# Shaping a minibinder for bacterial 3-oxoacyl-ACP reductase

A lone cysteine sits at the end of an alanine-rich helix in our target, bacterial 3-oxoacyl-ACP reductase. The starting 83-residue minibinder surrounds it and pairs a strand with the neighbouring target strand.

Target sequence: MGPAGQANYGASKAAIISLTLSTAREMASRNITANALAPGFIPTELTSIVTEPQRKYMLDNTPLARFGTTDEVAAAAAFLCSPDAGYITGQVLSVDGGMSMHM

Starting binder: MKTEEEIADKMVEDLMNAIGMNEYPKEEREKVEKVLKKALKEALKGGRIPIIFVLIAEDIIQIFPGKAKSTKEVKEKVDKLLD

All structures and changes in binding here come from computation, not measurement. Each variant is compared with the parent, the best design so far. Residues belong to the binder unless marked as the target's.

## Variant 1

Does R48V/F53Y/I60R improve binding to the target?

Prediction: No, a large regression. V48 loses arginine's hydrogen bonds to target T33, C81 and S82, and R60 abandons target A15 and I16. Y53 gains a hydrogen bond to target T23, while T71 loses one there. Any of these could contribute.

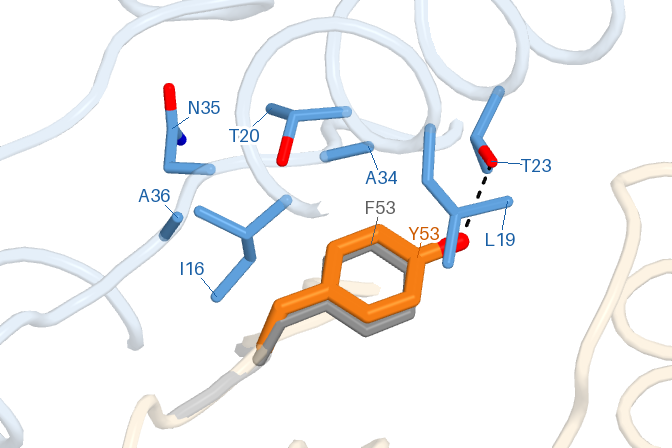
F53Y among target I16, L19, T20 and T23, with the old side chain gray, the new orange and target residues blue. Throughout, dashed lines are the polar contacts of just the one model drawn; the text counts only contacts that most of the models share.

## Variant 2

If we make I49L/I52Q/K75V, do we lose affinity?

Prediction: Yes, affinity falls sharply, and no reliable bound structure emerges. In the parent, I52 rests against target L37, L80 and C81, and K75 forms a salt bridge with target E26. Polar glutamine probably suits that greasy patch poorly, and valine cannot pair charges.

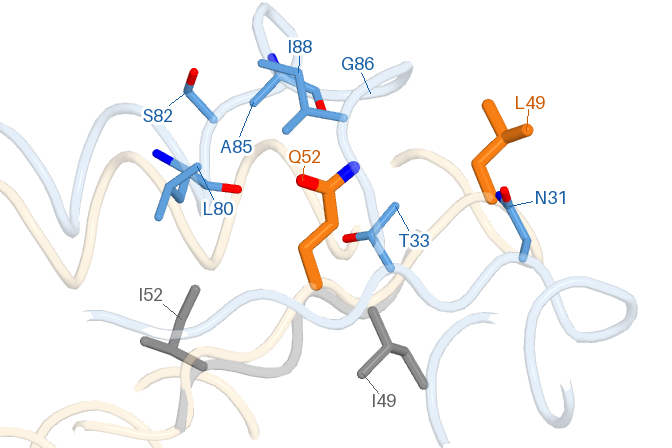
I52Q and I49L laid onto the parent's pose, near target N31, T33 and L80.

## Variant 3

Is the effect of Y24Q/A43S/L55E on affinity enhancing, neutral or detrimental?

Prediction: Enhancing. S43 adds a hydrogen bond to the target's C81 backbone, and E55 trades leucine's packing for one to target S12. These may outweigh the loss of Y24's packing and its bond to target P43. This variant becomes the parent.

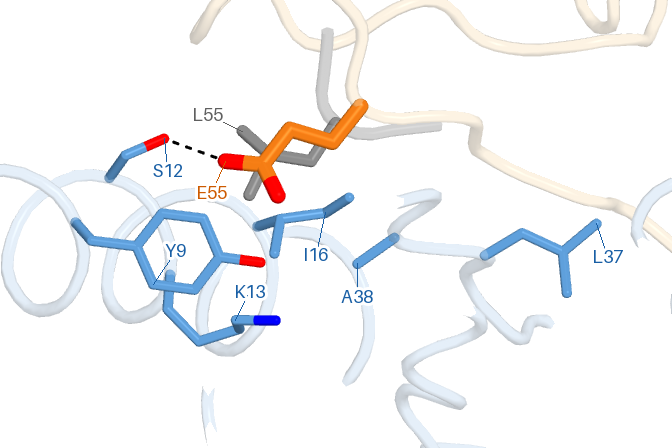
L55E beside target Y9, S12 and K13.

## Variant 4

Is F53Y/D79G/L82D an improvement in binding?

Prediction: No, a regression. G79 removes a salt bridge to target R30, which position 82 also stops brushing. Y53 again bonds to target T23 as T71 loses bonds to target S22 and T23, suggesting that the two hydroxyls compete.

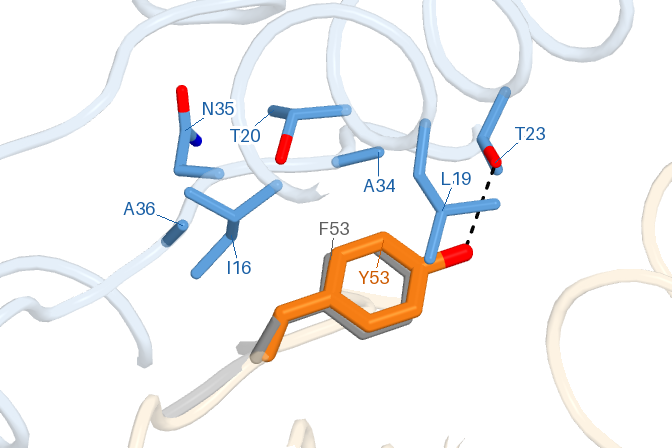
F53Y near target L19, T20 and T23.

## Variant 5

Does making E23K/Q24F/E55I cost affinity?

Prediction: Yes, a great deal. K23 loses the hydrogen bond to the target's E45 backbone, and I55 the one to target S12. The binder shifts, moving I19 from target V73 and A74 to target L19. New nonpolar contacts, including F24 against target A15, apparently cannot compensate.

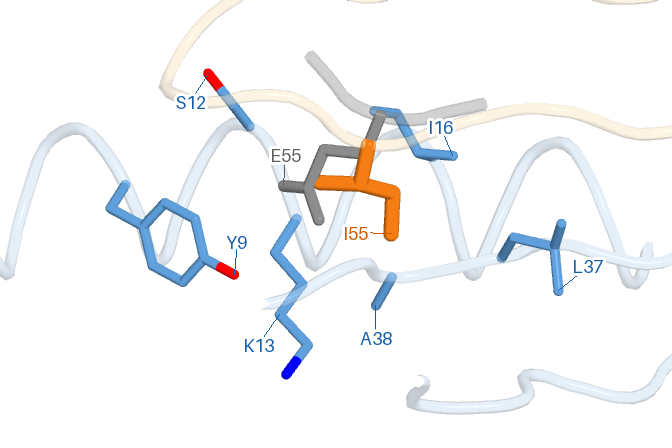
E55I beside target S12, I16 and A38.

## Variant 6

How should we classify R48K/I51V/E55L: enhancing, neutral or detrimental?

Prediction: Strongly detrimental. The binder cannot be placed with confidence. Lysine may not reproduce R48's several hydrogen bonds, and leucine cannot make E55's to target S12. V51 shortens a side chain that lay against target I32 and A34.

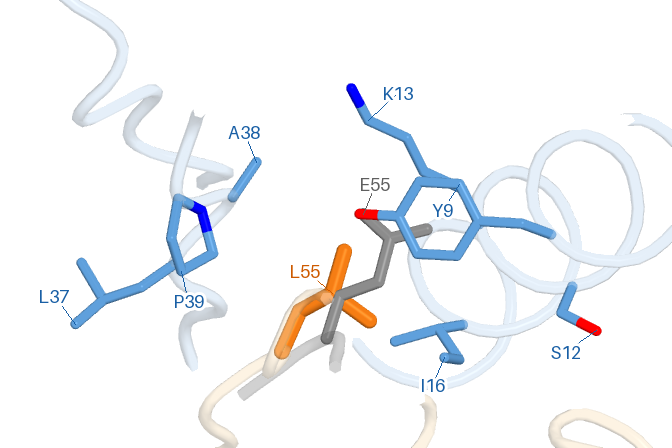
E55L with target S12, K13 and I16.

## Variant 7

Does L15F/E28R/L36V bind better than the parent?

Prediction: No, worse. F15 reaches target A74 as well as A77, and R28 removes a like-charge pairing with target D71. However, the shorter V36 gives up leucine's snug fit on target A77 and A78, and I19 leaves target V73 and A74. The lost packing seems to dominate.

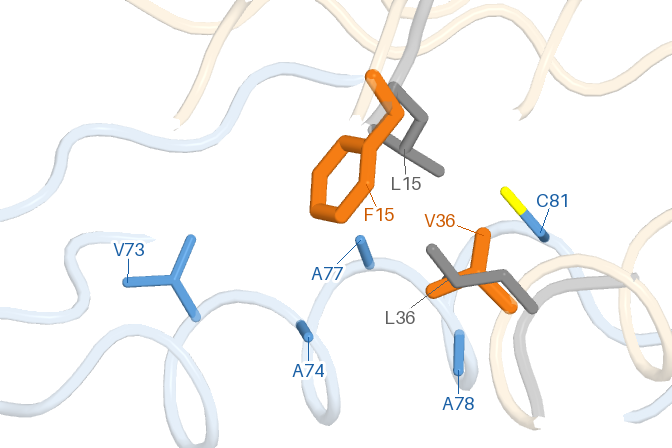
L15F and L36V facing target A74, A77 and A78.

## Variant 8

If we introduce L36Y/I51S/K75N, does affinity drop?

Prediction: Yes, steeply, leaving no trustworthy pose. Tyrosine may crowd the target alanines that L36 covered, serine offers little to target I32 and A34, and asparagine lacks the charge to pair with target E26.

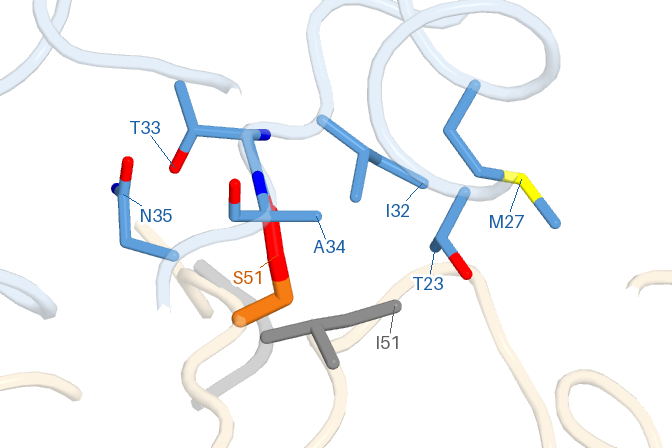
I51S with target M27, I32 and A34.

## Variant 9

Is V35R/I49L/T71V enhancing, neutral or detrimental for affinity?

Prediction: Enhancing. Where V35 only grazed target A78, the longer R35 lies across target A75 and A78, plausibly adding useful packing. L49 preserves the strand pairing, and V71 replaces hydrogen bonds to target S22 and T23 with nonpolar contact. All three mutations pass into the new parent.

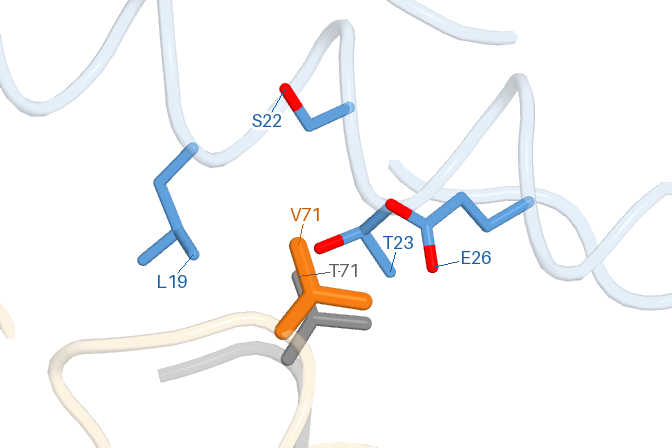
T71V against target S22, T23 and E26.

## Variant 10

Does E23S/S43N/R48Y represent an improvement in binding?

Prediction: No, a regression. Position 23 stays peripheral, and N43 keeps serine's hydrogen bonds while adding packing. The likelier cause is Y48, which lacks arginine's bonds to target T33 and S82. Neighbouring G47 also loses its backbone bond to target N31.

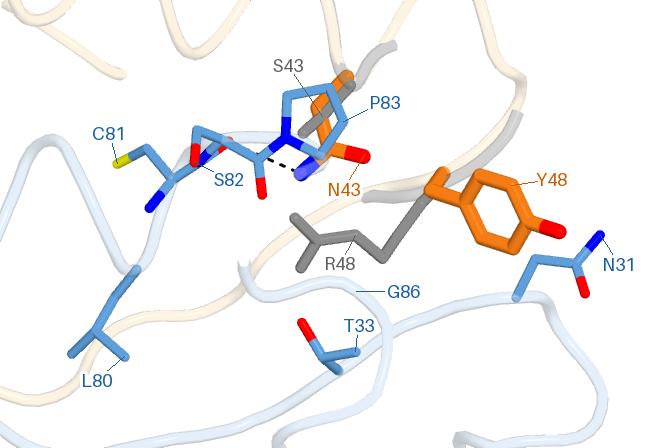
R48Y and S43N near target N31, T33, C81 and S82.

## Variant 11

Do we lose affinity with T3S/E28L/I51V?

Prediction: No, affinity is about the same, and the parent stays. Position 3 makes no lasting target contact, and V51 keeps isoleucine's backbone bonds and its packing against target I32 and A34. L28 removes the negative charge near target D71 without evident benefit.

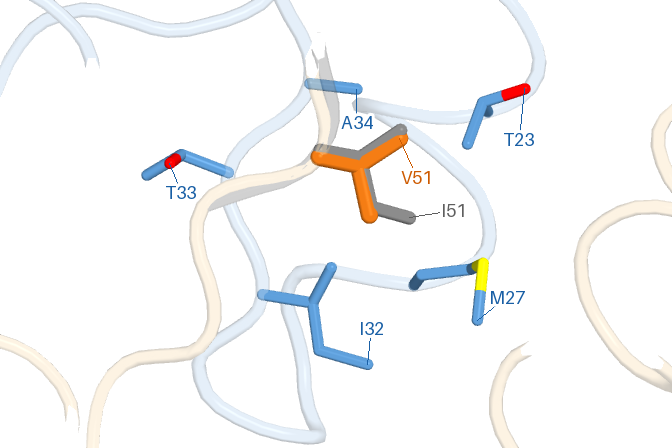
I51V beside target I32, T33 and A34.

## Variant 12

Which describes L36K/E42Y/K75A: enhancing, neutral or detrimental?

Prediction: Severely detrimental, with no dependable model of the complex. K36 would bring a charge onto target A77 and A78, which cannot balance it. A75 cannot form the salt bridge to target E26, and Y42 replaces a residue that touched target P83.

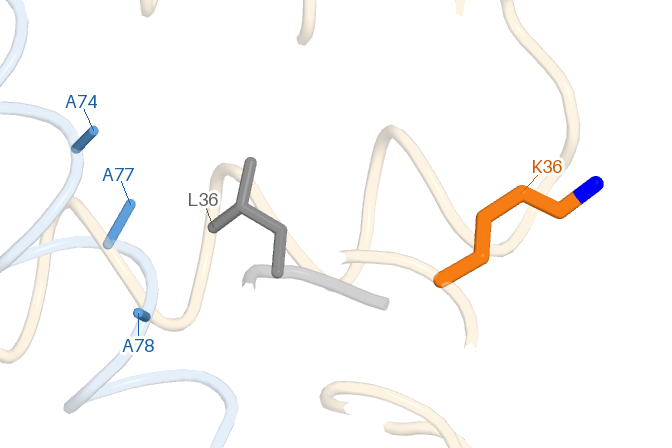
L36K laid onto the parent's pose, facing target A74, A77 and A78.

## Variant 13

Does L49I/I51V/D59G improve binding?

Prediction: No, binding is neither better nor worse, so the parent is retained. I49 and V51 maintain the backbone bonds to target N31, T33 and N35, as suits strand-friendly branched residues. Position 59 has no steady partner before or after.

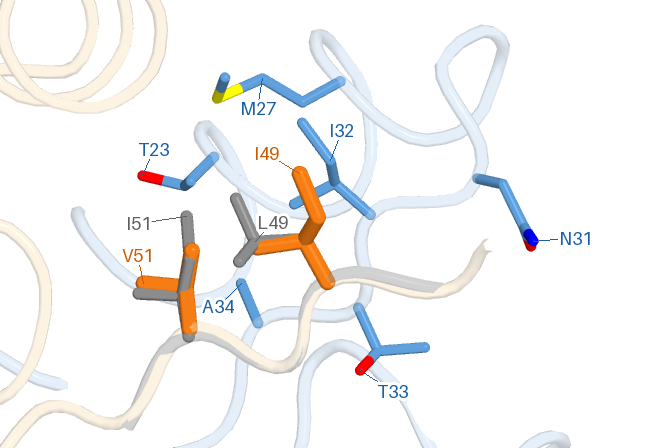
I51V and L49I along target N31, I32, T33 and A34.

## Variant 14

If we make A39Q/I51V/V71T, is affinity lost?

Prediction: No, it is roughly kept, and the parent stands. Q39 touches target C81 and S82 as alanine did, V51 keeps the strand contacts, and T71 regains its hydrogen bonds to target S22 and T23. Reversals at 49 and 71 both appear tolerated, hinting that R35 drives variant 9's gain, though nothing isolates it.

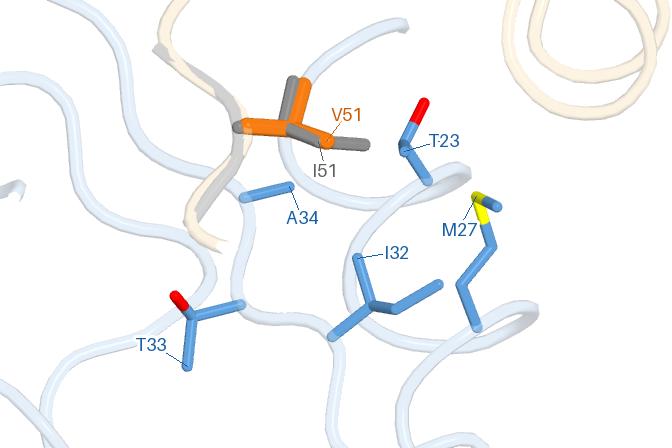
I51V near target M27, I32 and A34.

## Variant 15

Is the effect of R48M/P50Y/K69M enhancing, neutral or detrimental?

Prediction: Highly detrimental, and the binder's placement is uncertain. Methionine cannot supply R48's hydrogen bonds, and tyrosine may be too bulky where P50 meets target C81. K69 had only glancing contact with target L19.

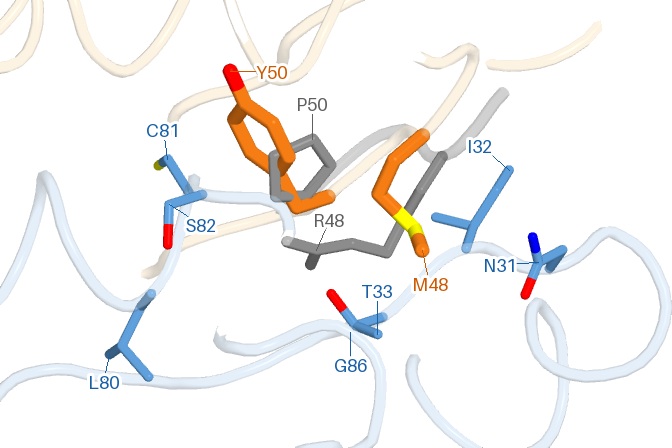
R48M and P50Y with target N31, T33, C81 and S82.

## Variant 16

Is binding improved by L49F/F53E/V74A?

Prediction: No, it regresses. F49 retains leucine's contacts, and position 74 remains marginal. E53 hydrogen-bonds to target T20 but loses the ring's contacts with target I16, L19 and T23. A charge probably fits this largely nonpolar pocket badly.

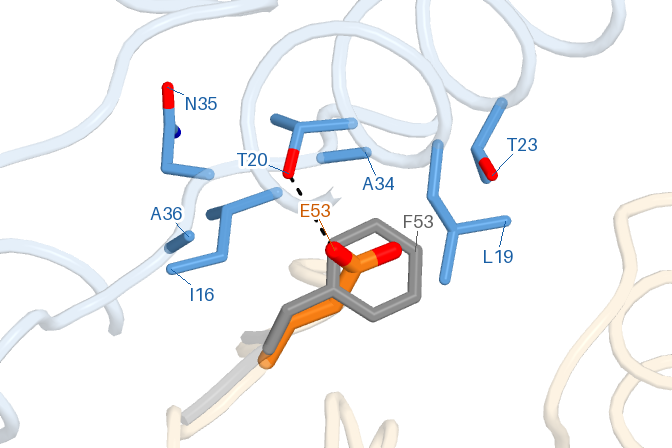
F53E among target I16, L19, T20 and T23.

## Variant 17

Does E23R/P50T/V78I lower affinity?

Prediction: Yes, greatly. R23 loses only faint contacts with target T44, E45 and L46. T50 still touches target C81 and adds a hydrogen bond to target T33, while I78 reaches target I32 as well as M27. These contacts do not explain the drop.

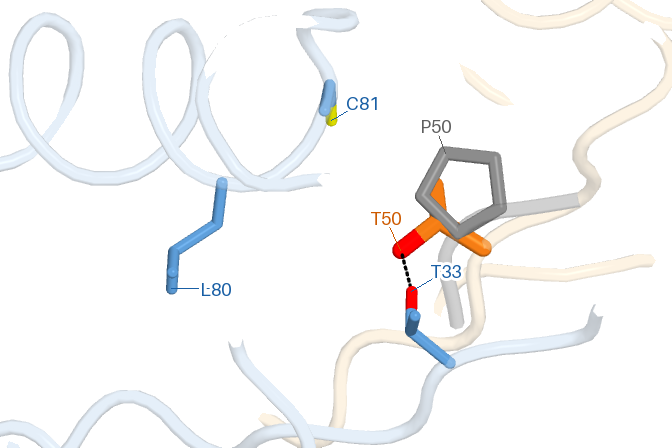
P50T beside target T33, L80 and C81.

## What the target wants

The best predicted design is variant 9, which differs from the start by Y24Q/V35R/A43S/I49L/L55E/T71V.

Final binder: MKTEEEIADKMVEDLMNAIGMNEQPKEEREKVEKRLKKALKESLKGGRLPIIFVEIAEDIIQIFPGKAKSVKEVKEKVDKLLD

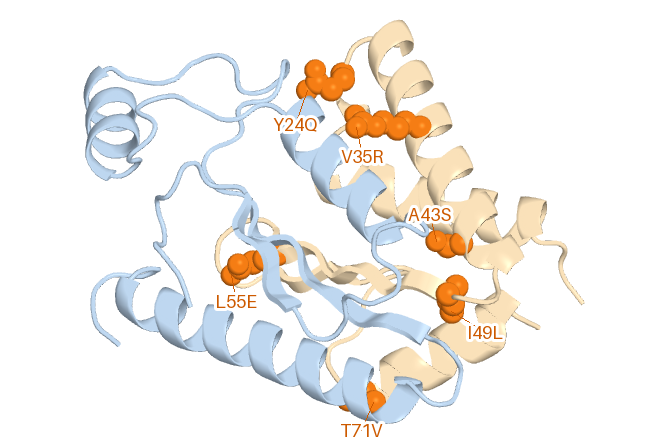
The final complex, with the target pale blue, the binder pale orange and side chains that differ from the start as orange spheres.

Since mutations come in groups, preferences at single positions are inferences. The predictions favor a strand at positions 49 to 55 that pairs with the target's backbone, carrying leucine or isoleucine at 49, proline at 50, isoleucine or valine at 51, isoleucine at 52 and phenylalanine at 53. Over the target's alanine-rich helix, they favor packing from I19, L36 and the long side chain of R35.

Around this core, they favor matched polar groups: S43 for the backbone of target C81, R48 for target T33 and S82, E55 for target S12 and K13, K75 for target E26 and D79 for target R30. Position 71 accepts valine or threonine.

They disfavor replacing R48, P50, E55 or K75, putting tyrosine or glutamate at 53, and making position 36 smaller, bulkier or charged.